# Fitting a nanobody to a Rho-binding antiterminator

An isoleucine on a short helix sits at the heart of this site on the Rho-binding antiterminator from Fulvivirga, with aromatic and charged side chains around it. The binder is a 118-residue nanobody.

Target sequence: MDQDFYSLLKEAVDRQRYIKLQYFTDIREFITTMSVAKALSSERNKGEYLTLASGEEIRLDGIVRIDDTVAPQYKDIMDFTCDC

Starting nanobody: EVQLVESGGGLVQPGGSLRLSCTASGMSSPILLMGWYRQAPGNQRELAATINFLGGTKYADSVKGRFTISRDKNTVYLQMNSLKPEDTAVYYCHLIALAPGYRKLNYWGQGTQVTVSS

Structure prediction before any mutation:
Amino acid sequence: MDQDFYSLLKEAVDRQRYIKLQYFTDIREFITTMSVAKALSSERNKGEYLTLASGEEIRLDGIVRIDDTVAPQYKDIMDFTCDC
Amino acid sequence: EVQLVESGGGLVQPGGSLRLSCTASGMSSPILLMGWYRQAPGNQRELAATINFLGGTKYADSVKGRFTISRDKNTVYLQMNSLKPEDTAVYYCHLIALAPGYRKLNYWGQGTQVTVSS
């Protein structure tokens, strides 16, 4: 994961910040949710994930956007709606 | 096993229309992009049109206003109107899928010939 984007997630967790999160689930569903960023975890067989206060465990590699910041791996994919 | 099945190519007169379709089968991952690249003899493969998972579109300047891309689940369509001889090319379906570990996977169709000739 990009270091700047990871630092943003870590700061949100460290401050227990209420965030708007957009992500893909493991069943290919794209979800927008709002919750408190509770914890970052890393497990050998599960990978890296974010835990929300609402109880969801979200893989970091599936996170598309936190608040107004798009994850770097999705930026080139999401620039299509503007002829800027 | 991911497979892309293209259809809709052929021979058409200038000013005519064709509709290309491409269906992705065997997908277990989110599709981030679907679209069409084209390659004329002696040229590099170039983007014609693409659509992302949010419905956003991008077109080559040479096809804007004449081509329309759309997507329904795992199928992408390219409506090609006001066709010109310079649109003659092999059109390749292209798909980008999400993969674990911050990765993207690219898939390509076999190509379908579009020929615009009087």
């Amino acid at each position: 994961m990009d270091q700047d984007f990871y630092s943003l997630l870590k700061e949100a967790v460290d401050r227990q910040r209420y965030i708007k999160l957009q992500y893909f689930t493991d069943i290919r569903e794209f979800i927008t949710t709002m919750s408190v960023a509770k914890a970052l975890s890393s497990e050998r067989n599960k990978g890296e994930y974010l835990t929300l206060a609402s109880g969801e465990e979200i893989r970091l590699d599936g996170i598309v956007r936190i608040d107004d910041t798009v994850a770097p791996q999705y930026k080139d994919i999401m620039d299509f709606t503007c002829d800027c | 096993e991911v497979q892309l099945v293209e259809s809709g190519g052929g021979l058409v007169q200038p000013g005519g229309s064709l509709r290309l379709s491409c269906t992705a089968s065997g997908m277990s991952s989110p599709i981030l992009l679907m679209g069409w690249y084209r390659q004329a003899p002696g040229n590099q493969r170039e983007l014609a049109a693409t659509i992302n998972f949010l419905g956003g579109t991008k077109y080559a300047d040479s096809v804007k206003g004449r081509f329309t891309i759309s997507r329904d689940k795992n199928t992408v369509y390219l409506q090609m109107n006001s066709l010109k001889p310079e649109d003659t090319a092999v059109y390749y379906c292209h798909l980008i899928a999400l993969a674990p570990g911050y990765r993207k996977l690219n898939y390509w169709g076999q190509g379908t010939q579009v020929t615009v000739s009087s």

Nothing here is measured: the structures are predicted, and each effect on binding is a computational judgment of the modelled interface. Numbering runs sequentially along each chain, without an antibody scheme.

That isoleucine is target I77, and all the nanobody's binding loops reach it. In CDR1, L32 packs against target F24, Y74 and I77. In CDR2, F53 nestles among target F24, F30, I77 and M78. CDR3 extends toward target D61 and Q73. Each trial mutates the running best, and mutations always refer to the binder.

## Around target R28, R59 and F80

What do G56A in CDR2 and P100R in CDR3 do to the starting design? The pair outperforms it in silico and becomes the running best. Proline only grazed target R59 and D61, whereas R100 forms a salt bridge with target D26 and lies against R59 despite their like charges. A56 makes no steady contact, so the arginine is the likelier contributor, though neither mutation is tested alone.

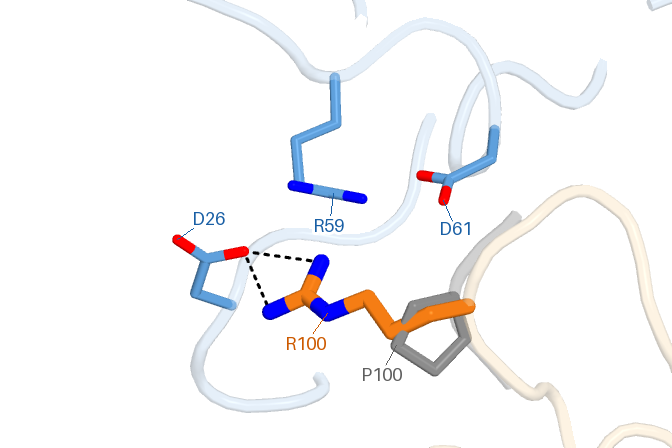
P100R near target D26, R59 and D61, with the old side chain gray, the new one orange and target residues blue. The close-ups each come from a single predicted structure, whose polar contacts are dashed; the text counts only contacts that most of the models share.

How about L33W in CDR1 with Y59F in CDR2? This is a far poorer predicted binder, with no reliable placement on the target. Binder Y59 had no steady contact, but L33 rested on target I77 and F80, where tryptophan may be too bulky.

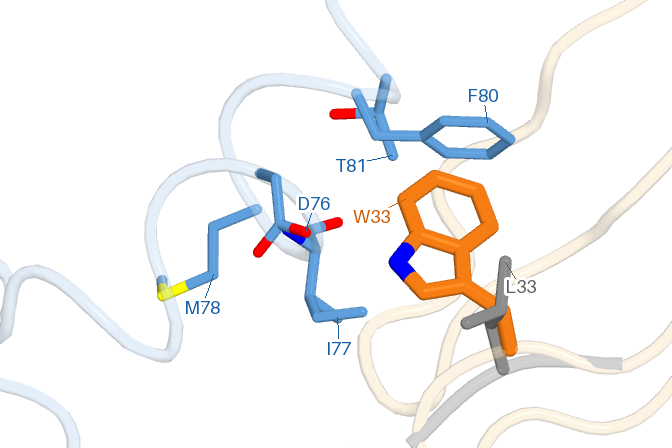
L33W laid onto the earlier pose, beside target I77, M78 and F80.

What follows from S29D in CDR1 together with R100P? The variant underperforms in silico. D29 merely brushes target R28, as serine did, while restoring proline removes the salt bridge to target D26. That loss plausibly explains the drop.

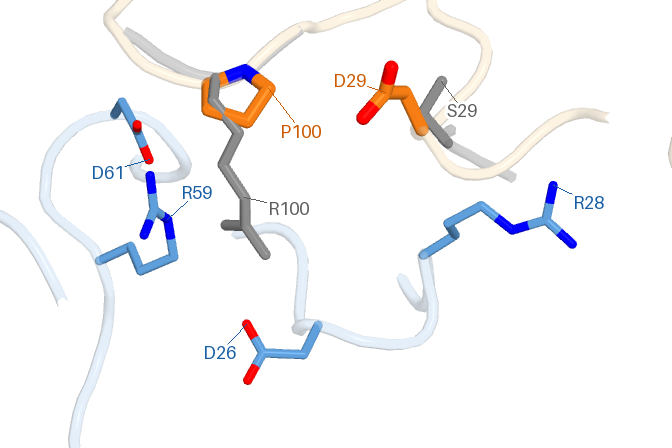
R100P and S29D with target D26, R28, R59 and D61.

How does CDR1 respond to S28Q and L33F? The result is a much poorer predicted binder. Binder position 28 stays marginal, and F33 meets target I77 and F80 as leucine did. However, L32 loses target Y74 and I96 loses target I77, suggesting that the ring disturbs neighboring packing.

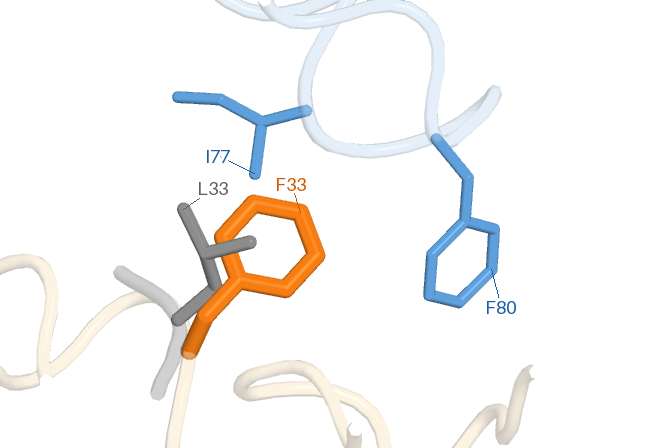
L33F against target I77 and F80.

## The D61 patch and the F80 loop

What happens with P30R in CDR1 and G101K in CDR3? They underperform in silico. R30 gains a salt bridge with target D61, but leaves target R28 and approaches the positive R59. K101 loses glycine's backbone hydrogen bond to D61, and binder N52 loses its bond to the target I77 backbone. The new charge pair apparently cannot repay these losses.

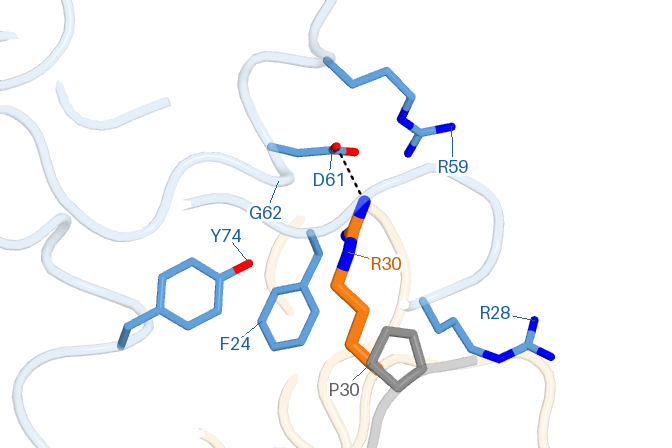
P30R among target F24, R28, R59 and D61.

What if CDR2 takes T50R, N52K and L54K? The nanobody becomes a poorer predicted binder. It adopts a different pose, with K52 bonding to the backbone of target F80 in place of I77. Positions 50 and 54 give up their packing on target F80 and F30, nonpolar rings that probably suit charged side chains poorly.

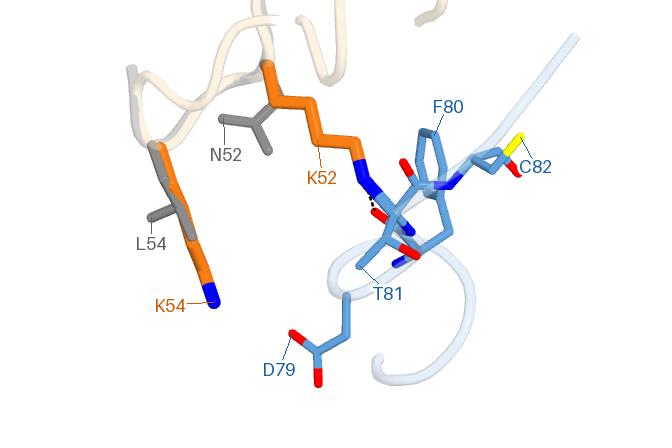
N52K and L54K near target D79, F80 and T81, with the old binder laid onto the new pose.

Where do L33Y and R100M lead? They underperform by a wide margin in silico, and no trustworthy pose emerges. Methionine cannot keep the salt bridge to target D26, and tyrosine adds bulk by target I77 and F80. Every aromatic tried at binder position 33 accompanies a large drop, although always alongside another mutation.

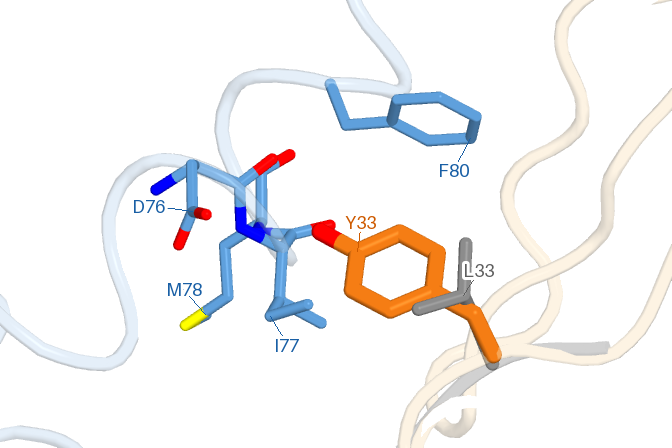
L33Y laid onto the earlier pose, near target I77 and F80.

What comes of S28I, F53V and Y102F, spread across the loops? The combination is a far poorer predicted binder and cannot be placed with confidence. Binder S28 hardly touched the target, and F102 lacks the hydroxyl suited to bonding with target E48. Valine is too short to cover target F24, F30, I77 and M78 as F53 did, making it a reasonable but unproven suspect.

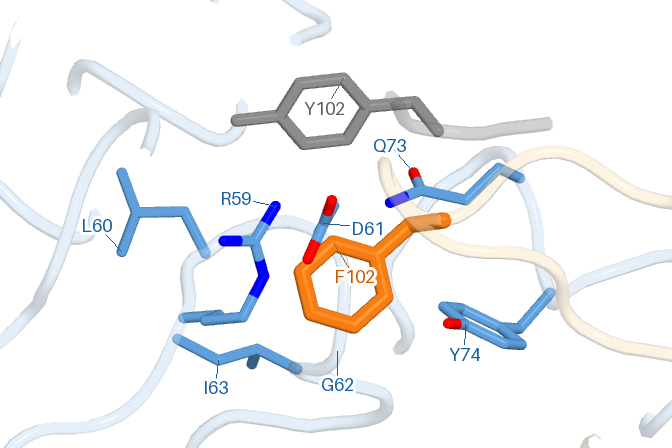
Y102F laid onto the earlier pose, near target R59, D61, G62 and Y74.

And T50Y with G101R and Y102V? This set underperforms in silico. Y50 keeps threonine's contact with target F80, but R101 loses the backbone bond to target D61. V102 reaches only target Q73, abandoning tyrosine's packing on target M1, L60 and D61 and its bond to E48. A looser CDR3 tip may be the cost.

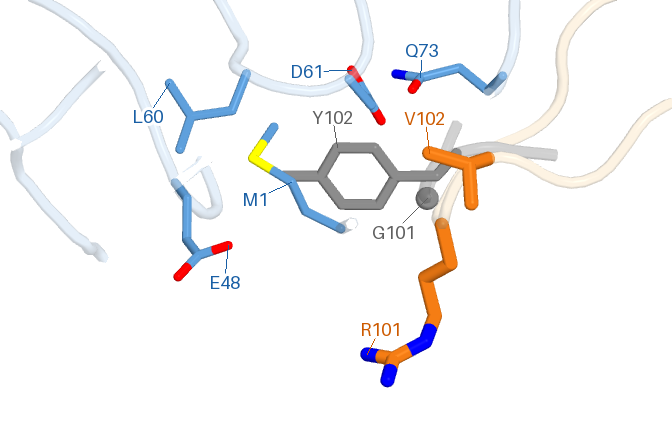
Y102V and G101R with target M1, E48, L60, D61 and Q73.

## CDR3 and the surroundings of target I77

What is the effect of combining S29D, Y102F and K104L? The variant greatly outperforms the running best in silico and takes its place. D29 now forms a salt bridge with target R28. F102 settles against target F24, T25, R59, D61 and G62. L104 trades lysine's salt bridge with target D76 and bond to the Q73 backbone for packing along Q73, Y74 and I77. Elsewhere, binder K58 pairs with target D79.

Closer nonpolar packing may explain the gain, but no single mutation can claim it. S29D and Y102F each appeared earlier in variants that fell behind, so their context matters.

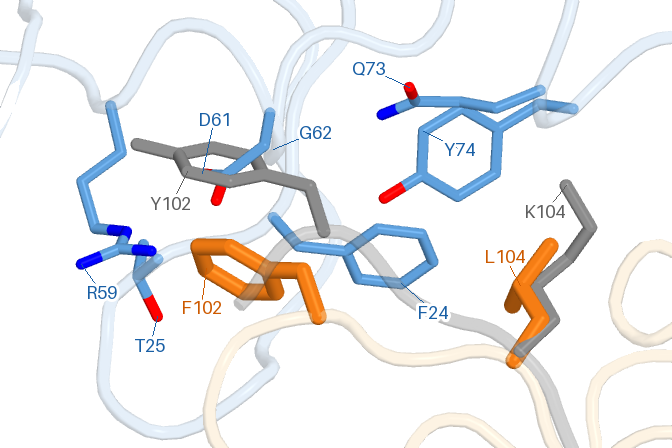
Y102F and K104L by target F24, R59, D61, Y74 and I77, with the old binder laid onto the new pose.

How do K58N, G101T and L104Y compare? They make a poorer predicted binder. N58 still touches target F80 but cannot form a salt bridge with D79, and position 101 remains peripheral. Y104 bonds to the target Q73 backbone while losing leucine's packing along the helix, seemingly an unfavorable exchange.

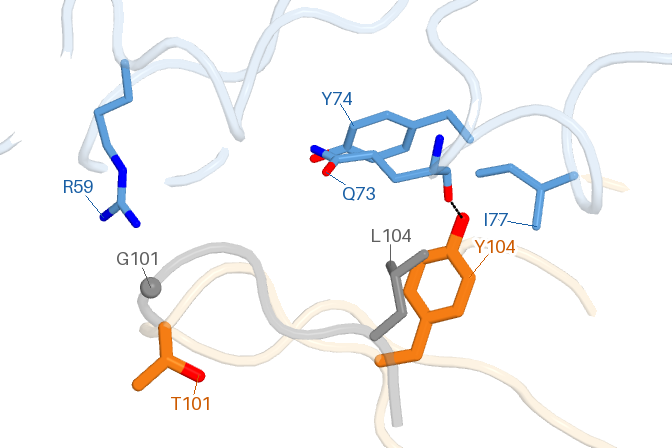
L104Y and G101T near target R59, Q73, Y74 and I77.

What about L98D and L104V, both in CDR3? They roughly match the running best in silico and are not carried forward. D98 replaces leucine's packing on target F24 and R28 with a salt bridge to R28 and a hydrogen bond to target Y74. The shorter V104 retains only target Q73, and binder F102 loses some packing. Polar gains may offset nonpolar losses.

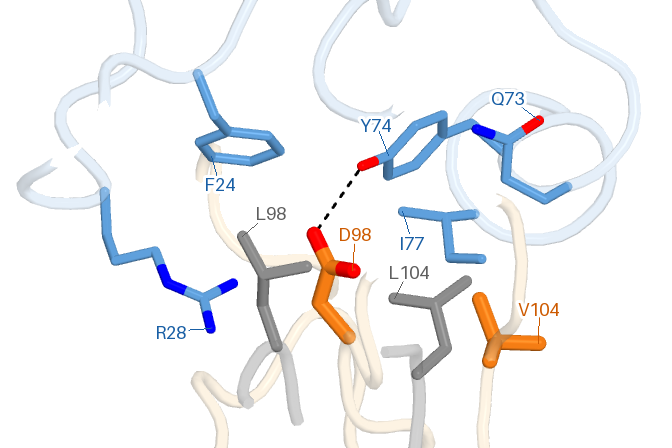
L98D and L104V with target F24, R28, Q73, Y74 and I77.

What changes with T57V in CDR2 and I96E in CDR3? The design becomes a much poorer predicted binder. Position 57 only skims target F80 either way, but E96 largely loses isoleucine's contact with target I77, and binder K58 loses its salt bridge. A carboxylate beside the nonpolar I77 is probably costly, since it sheds water without gaining a partner.

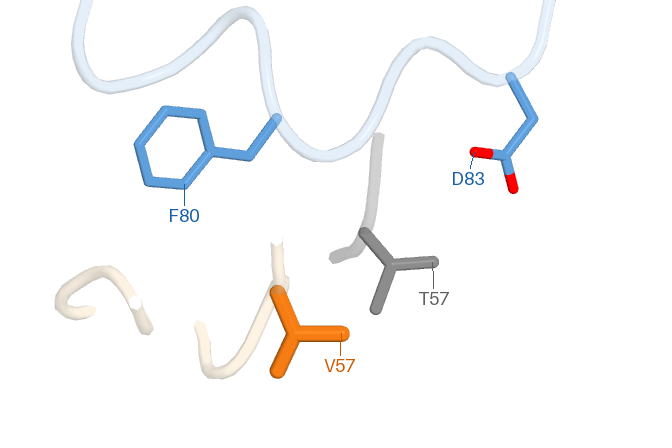
T57V near target F80 and D83.

## The contacts of binder positions 53 and 102

How does the interface take N52D, F53V and F102L? The variant underperforms heavily in silico. The pose shifts, and D52, lacking asparagine's side-chain hydrogen donor, loses the bond to the target I77 backbone. V53 keeps only target F30, while L102 just grazes target D61, Q73 and Y74. With so much disturbed, the blame cannot be divided.

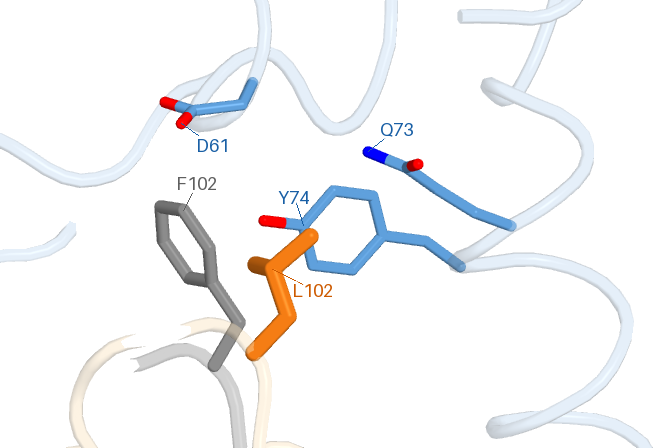
F102L near target D61, Q73 and Y74, with the old binder laid onto the new pose.

What do L32Y, A56K and F102N bring? They give a far poorer predicted binder with no dependable pose. Previously, L32 packed on target F24 and I77, A56 on target F80, and F102 between target F24 and G62. Each replacement is more polar, and the first two are larger, so any could upset the fit.

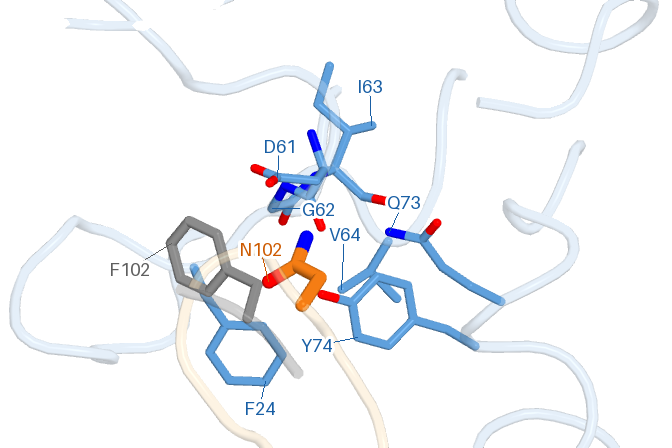
F102N laid onto the earlier pose, near target F24, D61, G62 and Y74.

How do T57L and F102T fare? They underperform in silico. L57 gains a backbone hydrogen bond with target T81, and T102 bonds to target D61 while still touching G62. Yet the ring's packing on target F24, T25 and R59 disappears, and it appears to be worth more than those bonds.

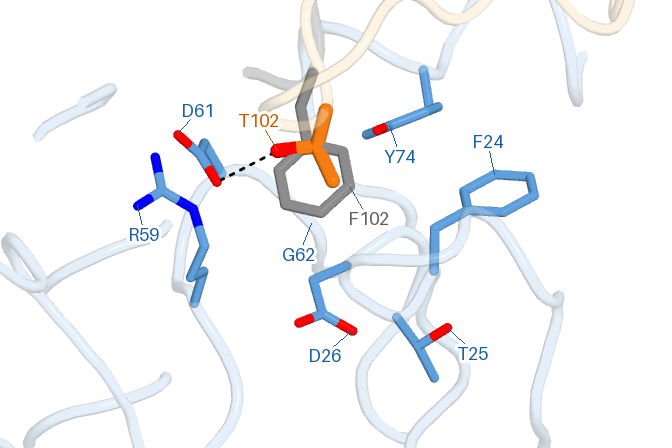
F102T among target F24, T25, R59, D61 and G62.

What results from F53Y and L98V? The pair is a much poorer predicted binder, and its position on the target is uncertain. Tyrosine would bring a hydroxyl into the nonpolar cluster of target F24, F30, I77 and M78. Valine shortens the side chain that packed on target F24 and R28. Since aspartate is tolerated at binder position 98 in another variant, suspicion leans toward F53Y.

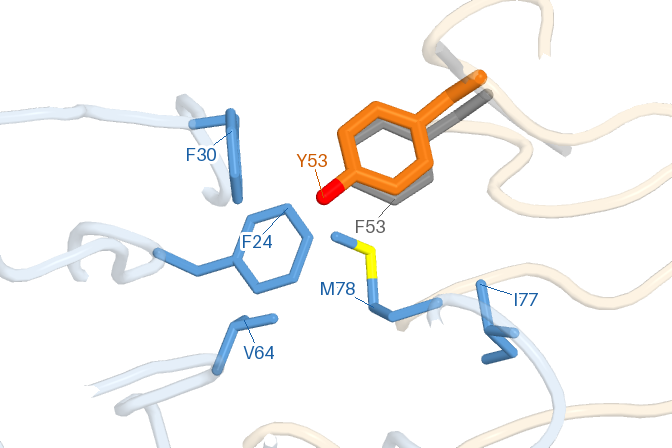
F53Y by target F24, F30, V64, I77 and M78.

## What this target wants

The overall best carries S29D, G56A, P100R, Y102F and K104L. It far outperforms the starting design in silico, and its interface is predicted with confidence.

Final nanobody: EVQLVESGGGLVQPGGSLRLSCTASGMSDPILLMGWYRQAPGNQRELAATINFLGATKYADSVKGRFTISRDKNTVYLQMNSLKPEDTAVYYCHLIALARGFRLLNYWGQGTQVTVSS

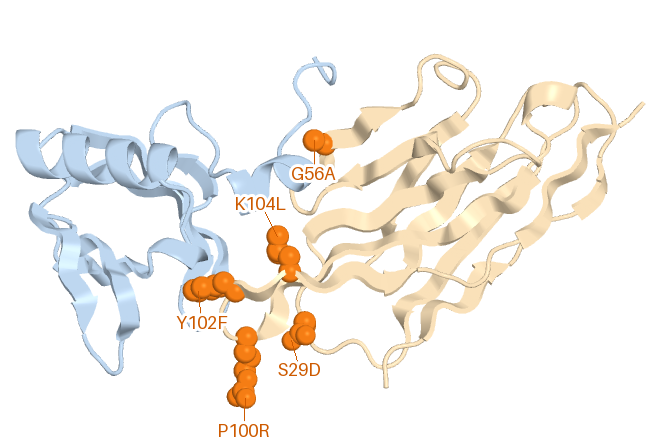
The final complex, with the target pale blue, the binder pale orange and side chains that differ from the start as orange spheres.

The predictions favor well-fitted nonpolar side chains over target F24, F30, Y74, I77 and M78. On the binder, that means phenylalanine at 53 and 102, with aliphatic residues at 32, 54, 96 and 104. Around this core they favor specific polar partners: binder N52 for the target I77 backbone, D29 for target R28, and K58 for target D79. Binder R100 also arrives with a predicted gain, while position 98 can offer target R28 either leucine or aspartate.

The predictions disfavor aromatics at binder position 33, a smaller or hydroxylated residue at 53, small replacements at 102, and charges at 54 or 96. Because mutations come in groups, these preferences are inferences. Across the trials, a new hydrogen bond or salt bridge seldom makes up for lost packing.